User: The target is the hydrogenase maturation protease from Candidatus Diapherotrites archaeon.

Target sequence: MEASNGKKQVLVFGNPLIENDSIALKVAHFIHKKNGSSFAFEFVNSPEELEKYGKELLIMDAVNGLDRVQVLESLDSIRLAPRITTHDFDLAFNLKLLEKTKRIDKVRIIAIPQEMSVQMAVFSVEKLLKRMKKAK

Starting minibinder: SDELEELLKKALKMASKQEPGPGRTIIFTDEDDIEEFAKLLSEADDFTDEVDNIDLEEDPKNGKFYVYFNDEDQ

Co-folded model of the target and the binder:
């Protein structure tokens, strides 16, 4: 996954008009303002078009029912159950379809608890991104 | 781990009510206090890798915020 400026790309889902569905956008905004980030954040509305962003996807999304920020690395752990945000059904369906048709190779989802405070989420996501950069 | 111990001491001072937790866990009950501490952690992250040993968790059902200070030897 690679943005036009050579930075790794994070595909961010959310609705800024919905408080519990905007935390990933707020986190992306905070991290972007801290010059020197190795990641570029791209807001995505259309999970049907995810393959245009490459074969290895890094996604950031708010989820219901989690107590802490974590990375979901298996599509089998992505569920169609309604406890995920309203657009997560379409996201999980499209990701599984893209994987089965070999249009993507790898997906990782940075899952942020819907109700987590923004500053807690910012720290937790920054820590995860730092570790992803080192693990290359 | 001297920097980890310093962060632990700051968390103990910033918690509006200190509750005993298992191991090296600090429990905040005030959202403004945990947000301030999380900002300190984000700033410290620019200067030390010791924050990698700190995990944040929220339990919205009881209004508590957990800070886990993990040992590097784990």
């Amino acid at each position: 996954m690679e943005a036009s400026n050579g930075k790794k790309q994070v595909l961010v889902f959310g609705n800024p008009l919905i408080e519990n569905d905007s935390i990933a956008l707020k986190v992306a905004h905070f991290i972007h303002k801290k010059n020197g980030s190795s990641f570029a954040f791209e807001f995505v509305n259309s999970p049907e078009e995810l393959e245009k962003y490459g074969k290895e996807l890094l996604i950031m999304d708010a989820v219901n029912g989690l107590d802490r920020v974590q990375v979901l690395e298996s599509l089998d752990s992505i569920r169609l159950a309604p406890r995920i945000t309203t657009h997560d059904f379409d996201l999980a369906f499209n990701l599984k379809l893209l994987e089965k048709t070999k249009r993507i190779d790898k997906v990782r989802i940075i899952a942020i608890p819907q109700e987590m405070s923004v500053q807690m989420a910012v720290f937790s996501v920054e820590k995860l991104l730092k570790r992803m950069k080192k693990a290359k | 781990s001297d920097e980890l111990e310093e962060l632990l001491k700051k968390a103990l001072k910033m918690a509006s009510k200190q509750e005993p937790g298992p191991g090296r866990t600090i429990i905040f009950t005030d959202e403004d206090d945990i947000e301030e501490f999380a900002k300190l952690l984000s700033e410290a992250d620019d200067f030390t890798d010791e924050v990698d040993n700190i995990d944040l968790e929220e339990d919205p059902k009881n209004g508590k915020f957990y800070v886990y200070f993990n040992d590097e030897d784990q």

All structures and outcomes here are predicted by a model, not measured in experiments.

In the first round, does L41M+D49Y+V51Y make this binder stickier to the target?

Expert: No, it is predicted to be far less sticky, so the start remains the working design. Originally, binder L41 in helix 2 and loop residue V51 rest against target F123, while loop residue D49 forms salt bridges with target K130 and K134. The variant cannot be placed reliably, and no single replacement can be blamed.

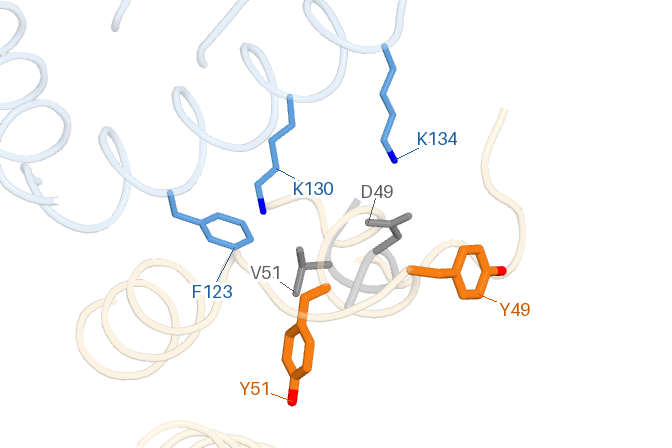
V51Y and D49Y near target F123, K130 and K134, with old side chains gray, new ones orange and target residues blue. These views use one predicted model apiece and draw its polar contacts as dashes; the text goes by what most predictions agree on, which may be fewer bonds.

User: Give a verdict on L56I: tighter, looser, or same binding?

Expert: Far looser, as modelled. Binder L56, in strand 3, lies against target M120 and F123, and no dependable binding position emerges with isoleucine. Both are hydrophobic and equal in size, so the position of the branch probably matters.

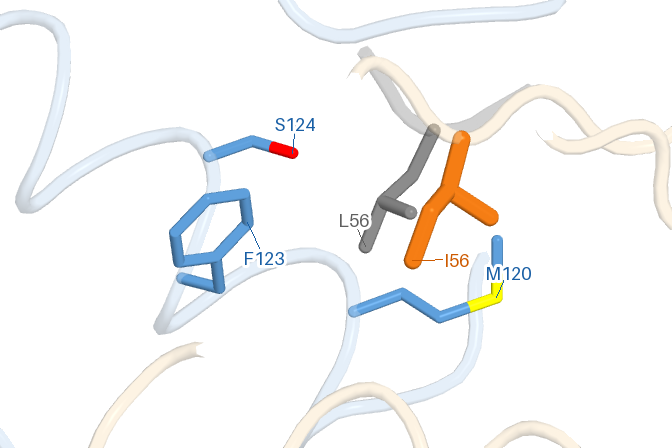
L56I overlaid on the earlier design's pose, beside target M120, F123 and S124.

User: Does L41M alone reduce binding?

Expert: Yes, it reduces predicted binding. Methionine still meets target F123, and binder D45 gains a backbone hydrogen bond with target K130, but binder E58 loses its bond to the backbone of target S117. The longer side chain may shift how the binder sits.

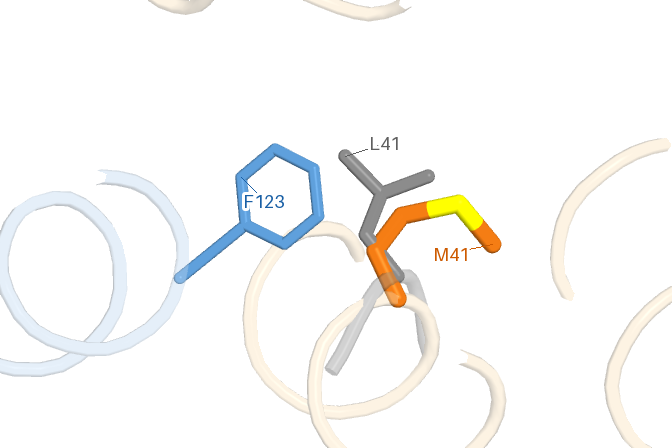
L41M beside target F123.

User: Does L41Y make the binder stickier?

Expert: No, far less sticky in the prediction. Leucine's contact with target F123 gives way to an uncertain complex. With methionine also worse, this spot seems to prefer leucine's compact shape.

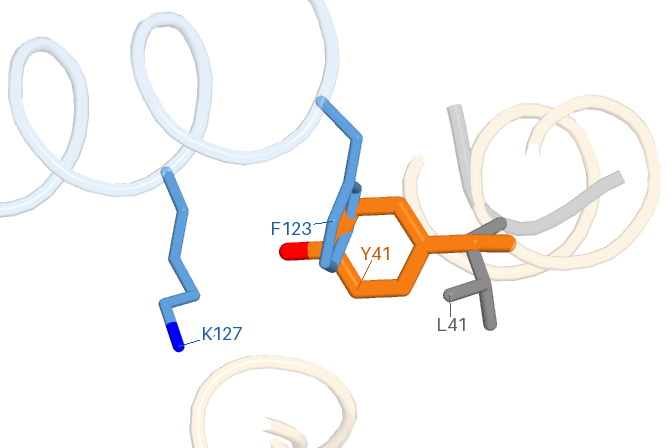
L41Y overlaid on the earlier design's pose, beside target F123 and K127.

User: What is the verdict on D52Y?

Expert: Looser, by prediction. Binder loop residue D52 pairs with target R131, a salt bridge tyrosine cannot make. The variant has no trustworthy placement, so lost charge and added bulk cannot be told apart.

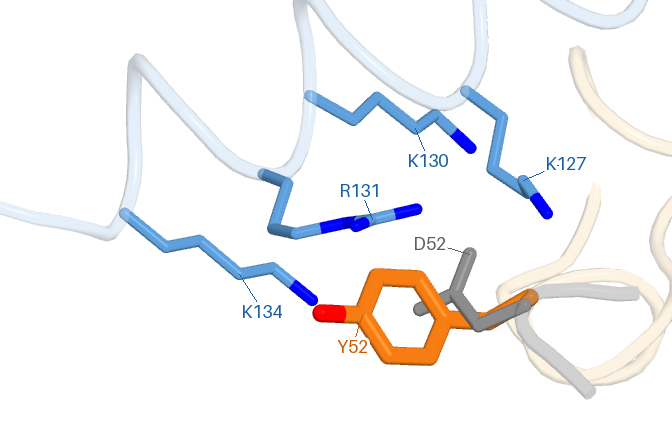
D52Y near target K127, K130, R131 and K134.

User: Does A38V reduce binding?

Expert: Yes, modelled binding falls. Binder A38, in helix 2, nestles against target Q119 and M120. Valine leaves the docking unresolved, perhaps because its extra methyl groups lack room.

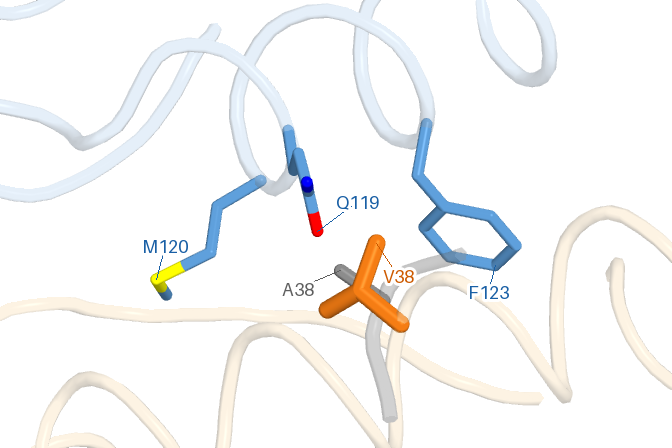
A38V beside target Q119, M120 and F123.

User: Does D45N make the binder stickier?

Expert: Yes, it is predicted to be stickier, and D45N enters the working design. In helix 2, binder D45 forms a salt bridge with target K130 but lies near the negative target E126. Neutral asparagine holds K130 through hydrogen bonds, including a backbone one, and probably relieves the repulsion.

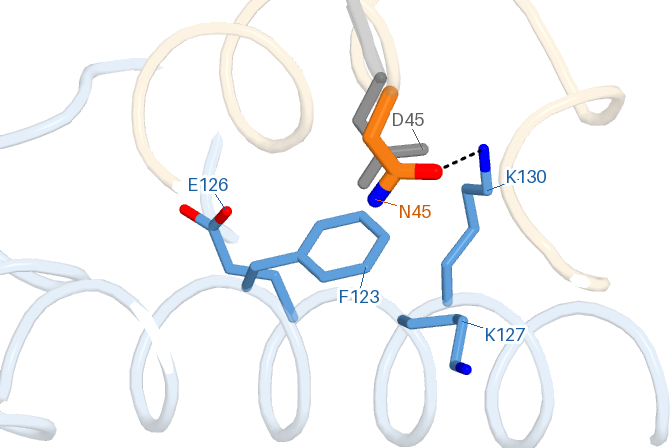
D45N among target F123, E126, K127 and K130.

User: Is D2K+D52F+N70H tighter, looser, or the same?

Expert: Far looser than the working design, the model predicts. Binder D2 in helix 1 and loop residue N70 have no steady target partner, whereas D52 now has a salt bridge with target K130 and a backbone hydrogen bond with target R131. The variant finds no convincing fit. Its ring at 52 echoes D52Y, though the other replacements may contribute.

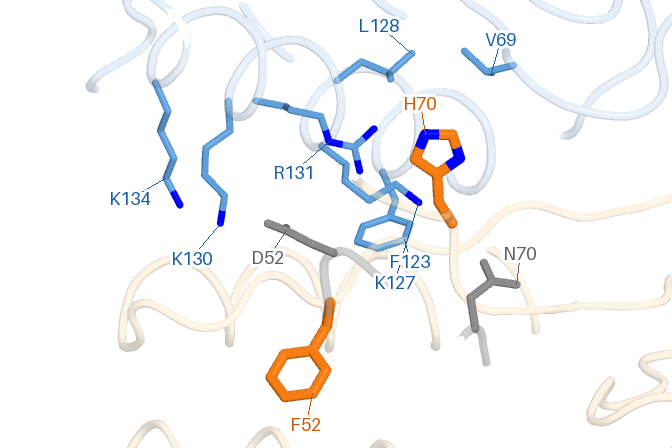
D52F and N70H overlaid on the earlier design's pose, with target V69, F123, K130 and R131.

User: Does E58H reduce binding?

Expert: No, it increases predicted binding and joins D45N in the working design. This strand 3 position keeps its backbone pairing with target D67. Histidine trades a hydrogen bond to the backbone of target S117 for one to that of target E115, and also leans against E115. Elsewhere, binder E35 gains a bond to the backbone of target Q119, and binder N45 reaches target F123. Removing a negative charge near two target acids plausibly helps.

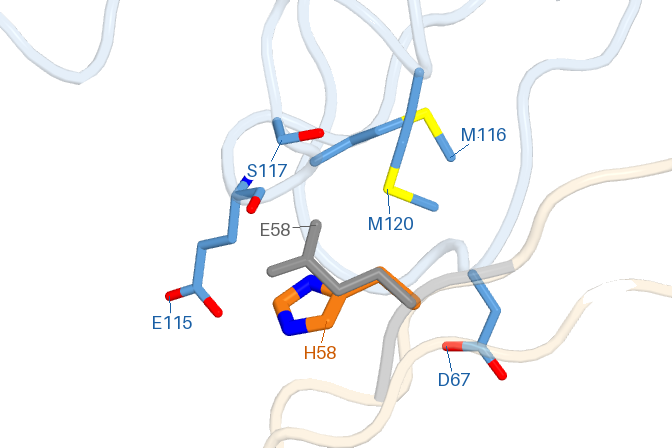
E58H with target D67, E115, M116 and S117.

User: Does E35R make the binder stickier?

Expert: No, it is expected to be far less sticky. Binder E35, in helix 2, hydrogen-bonds to target S117 and the backbone of target V118 and Q119. Arginine yields no reliable complex, possibly because it is longer and cannot accept those hydrogen bonds.

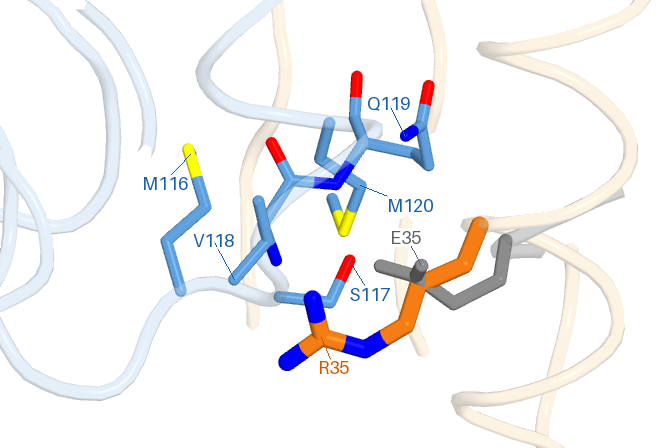
E35R overlaid on the earlier design's pose, beside target S117, V118 and Q119.

User: Your verdict on Y68F?

Expert: About the same predicted binding, so tyrosine stays. Binder Y68, in strand 4, has no steady target contact, and phenylalanine only grazes target R68. The hydroxyl appears to matter little.

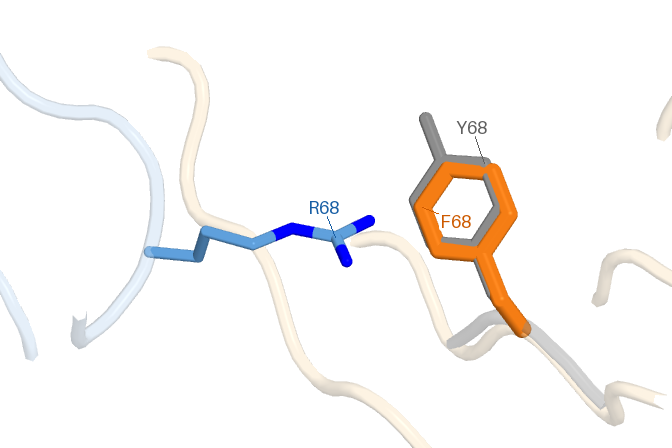
Binder Y68F beside target R68.

User: Does H58M reduce binding?

Expert: No, computed binding holds, though histidine stays. Methionine keeps the backbone pairing with target D67 and lies against target D67, E115 and M116. The hydrogen bond to E115 goes, as does binder D52's packing against target K127. This suggests that losing glutamate matters more than having histidine specifically.

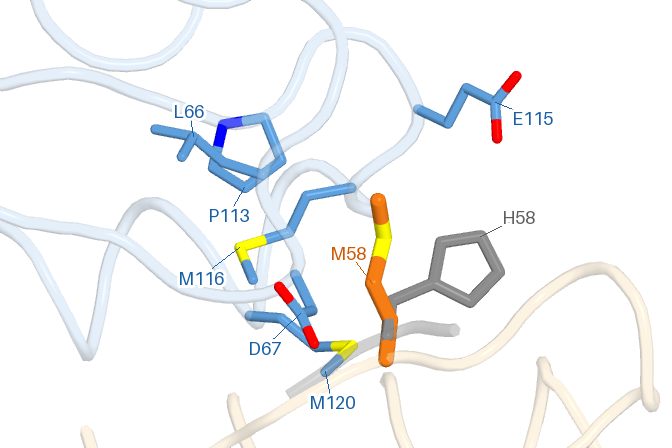
H58M among target D67, E115 and M116.

User: Does A38Q+D55E+P60L make the binder stickier?

Expert: No, far less sticky, as modelled. Beforehand, binder A38 sits against target Q119 and M120, binder D55 in strand 3 pairs with target K127, and binder loop residue P60 brushes target D67 and E115. The variant's position is uncertain. Crowding at 38 would agree with A38V, but this round does not isolate it.

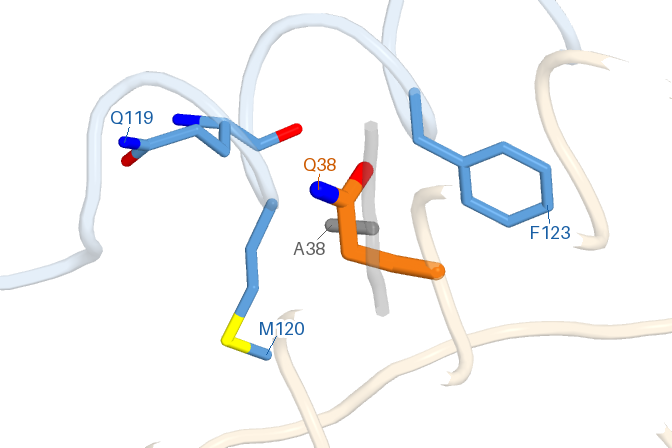
A38Q beside target Q119, M120 and F123.

User: Tighter, looser, or the same for M14F+E35N+D52L?

Expert: Tighter, by prediction, and all three enter the working design. Binder position 14, in helix 1, has no steady target contact either way. Binder N35 keeps the hydrogen bond to target S117 and contact with target Q119, but drops the backbone bonds. Binder L52 gives up target K127, K130 and R131 to settle against target F123.

Nearby, binder D49 and E50 gain backbone hydrogen bonds with target K134 and K130 respectively, and binder V51 meets target K127. Binder S42 loses a backbone bond with target K34, binder N45 leaves target F123, and binder D49 loses its salt bridge with target K130. Leucine covering the ring is an appealing explanation, but no replacement can be credited alone.

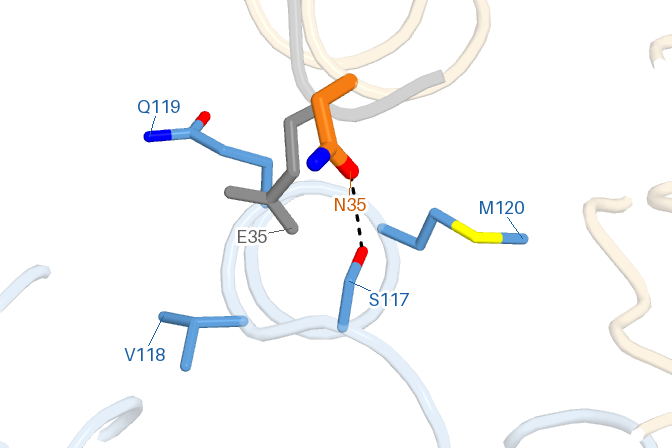
E35N beside target S117, V118, Q119 and M120.

User: Does K39D+S42T+Y68H reduce binding?

Expert: No, predicted binding holds, and the working design is unchanged. In helix 2, binder D39 contacts target Q119 more fully than lysine does, while binder T42 swaps serine's hydrogen bonds with target K34 and E126 for glancing contacts. Binder H68 hydrogen-bonds to target R68, which tyrosine by now rests against. Gains and losses may cancel.

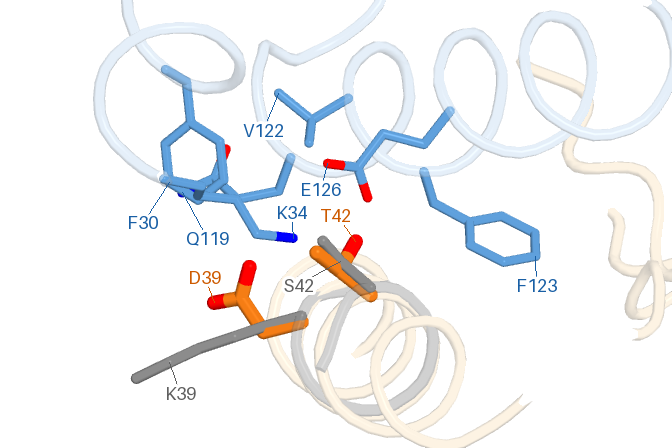
S42T and K39D near target F30, K34, Q119 and E126.

User: Does E31Q+S42T+V51P make the binder stickier?

Expert: No, it is modelled as about equally sticky and is not kept. Binder position 31, in helix 2, only skims the target either way. Binder T42 trades serine's hydrogen bonds for contact with target F30, and binder P51 keeps target K130 and R131 while exchanging K127 for K134. Binder N45 gains contacts and binder D46 escapes the like charge of target E126, but binder D49 and E50 lose their backbone bonds, perhaps offsetting this.

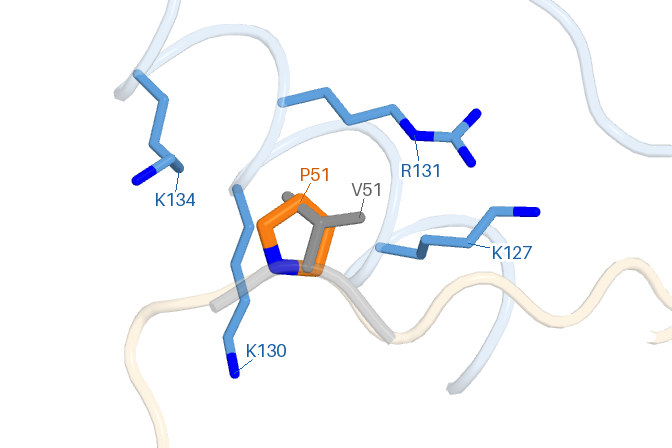
V51P among target K127, K130, R131 and K134.

User: What is the verdict on D49R?

Expert: Far looser, according to the prediction. Binder D49 has a backbone hydrogen bond with target K134, and arginine leaves no credible bound arrangement. A positive charge probably suits this lysine-rich patch poorly, and bulk may also count.

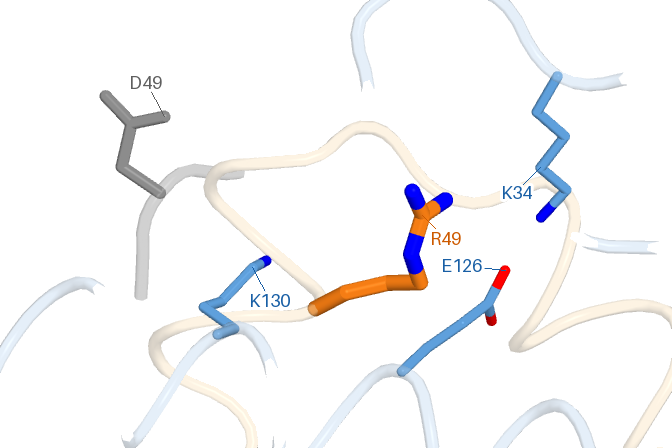
D49R overlaid on the earlier design's pose, with target K34, E126 and K130.

User: Which design is best overall?

Expert: The one carrying M14F+E35N+D45N+D52L+E58H. It is predicted to bind far better than the start, with a confidently modelled interface.

Final sequence: SDELEELLKKALKFASKQEPGPGRTIIFTDEDDINEFAKLLSEANDFTDEVLNIDLEHDPKNGKFYVYFNDEDQ

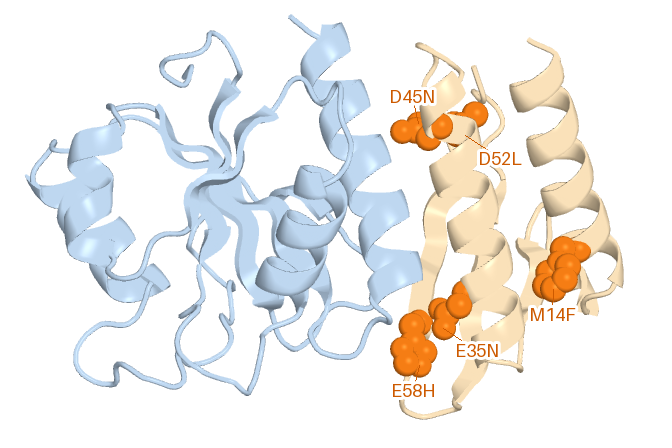
The final complex, with the target pale blue, the binder pale orange and side chains differing from the start as orange spheres.

User: What does this target want from a binder?

Expert: The predictions favor a closely fitted hydrophobic center: binder I34, A38, L56 and F65 against target M120, and binder L41, L52, I54 and L56 against target F123. Alanine suits 38, and leucine suits 41 and 56.

Around that center, they favor a hydrogen-bond acceptor at binder 35, facing target S117, and neutral side chains near target acids: asparagine at 45, and histidine or methionine at 58, whose backbone pairs with target D67. Binder D49, E50 and D55 remain acidic beside the target's lysines. Binder 31, 39, 42 and 68 appear more tolerant.

They disfavor enlarging binder 38 or 41, isoleucine at 56, aromatic rings at 52, and arginine at 35 or 49.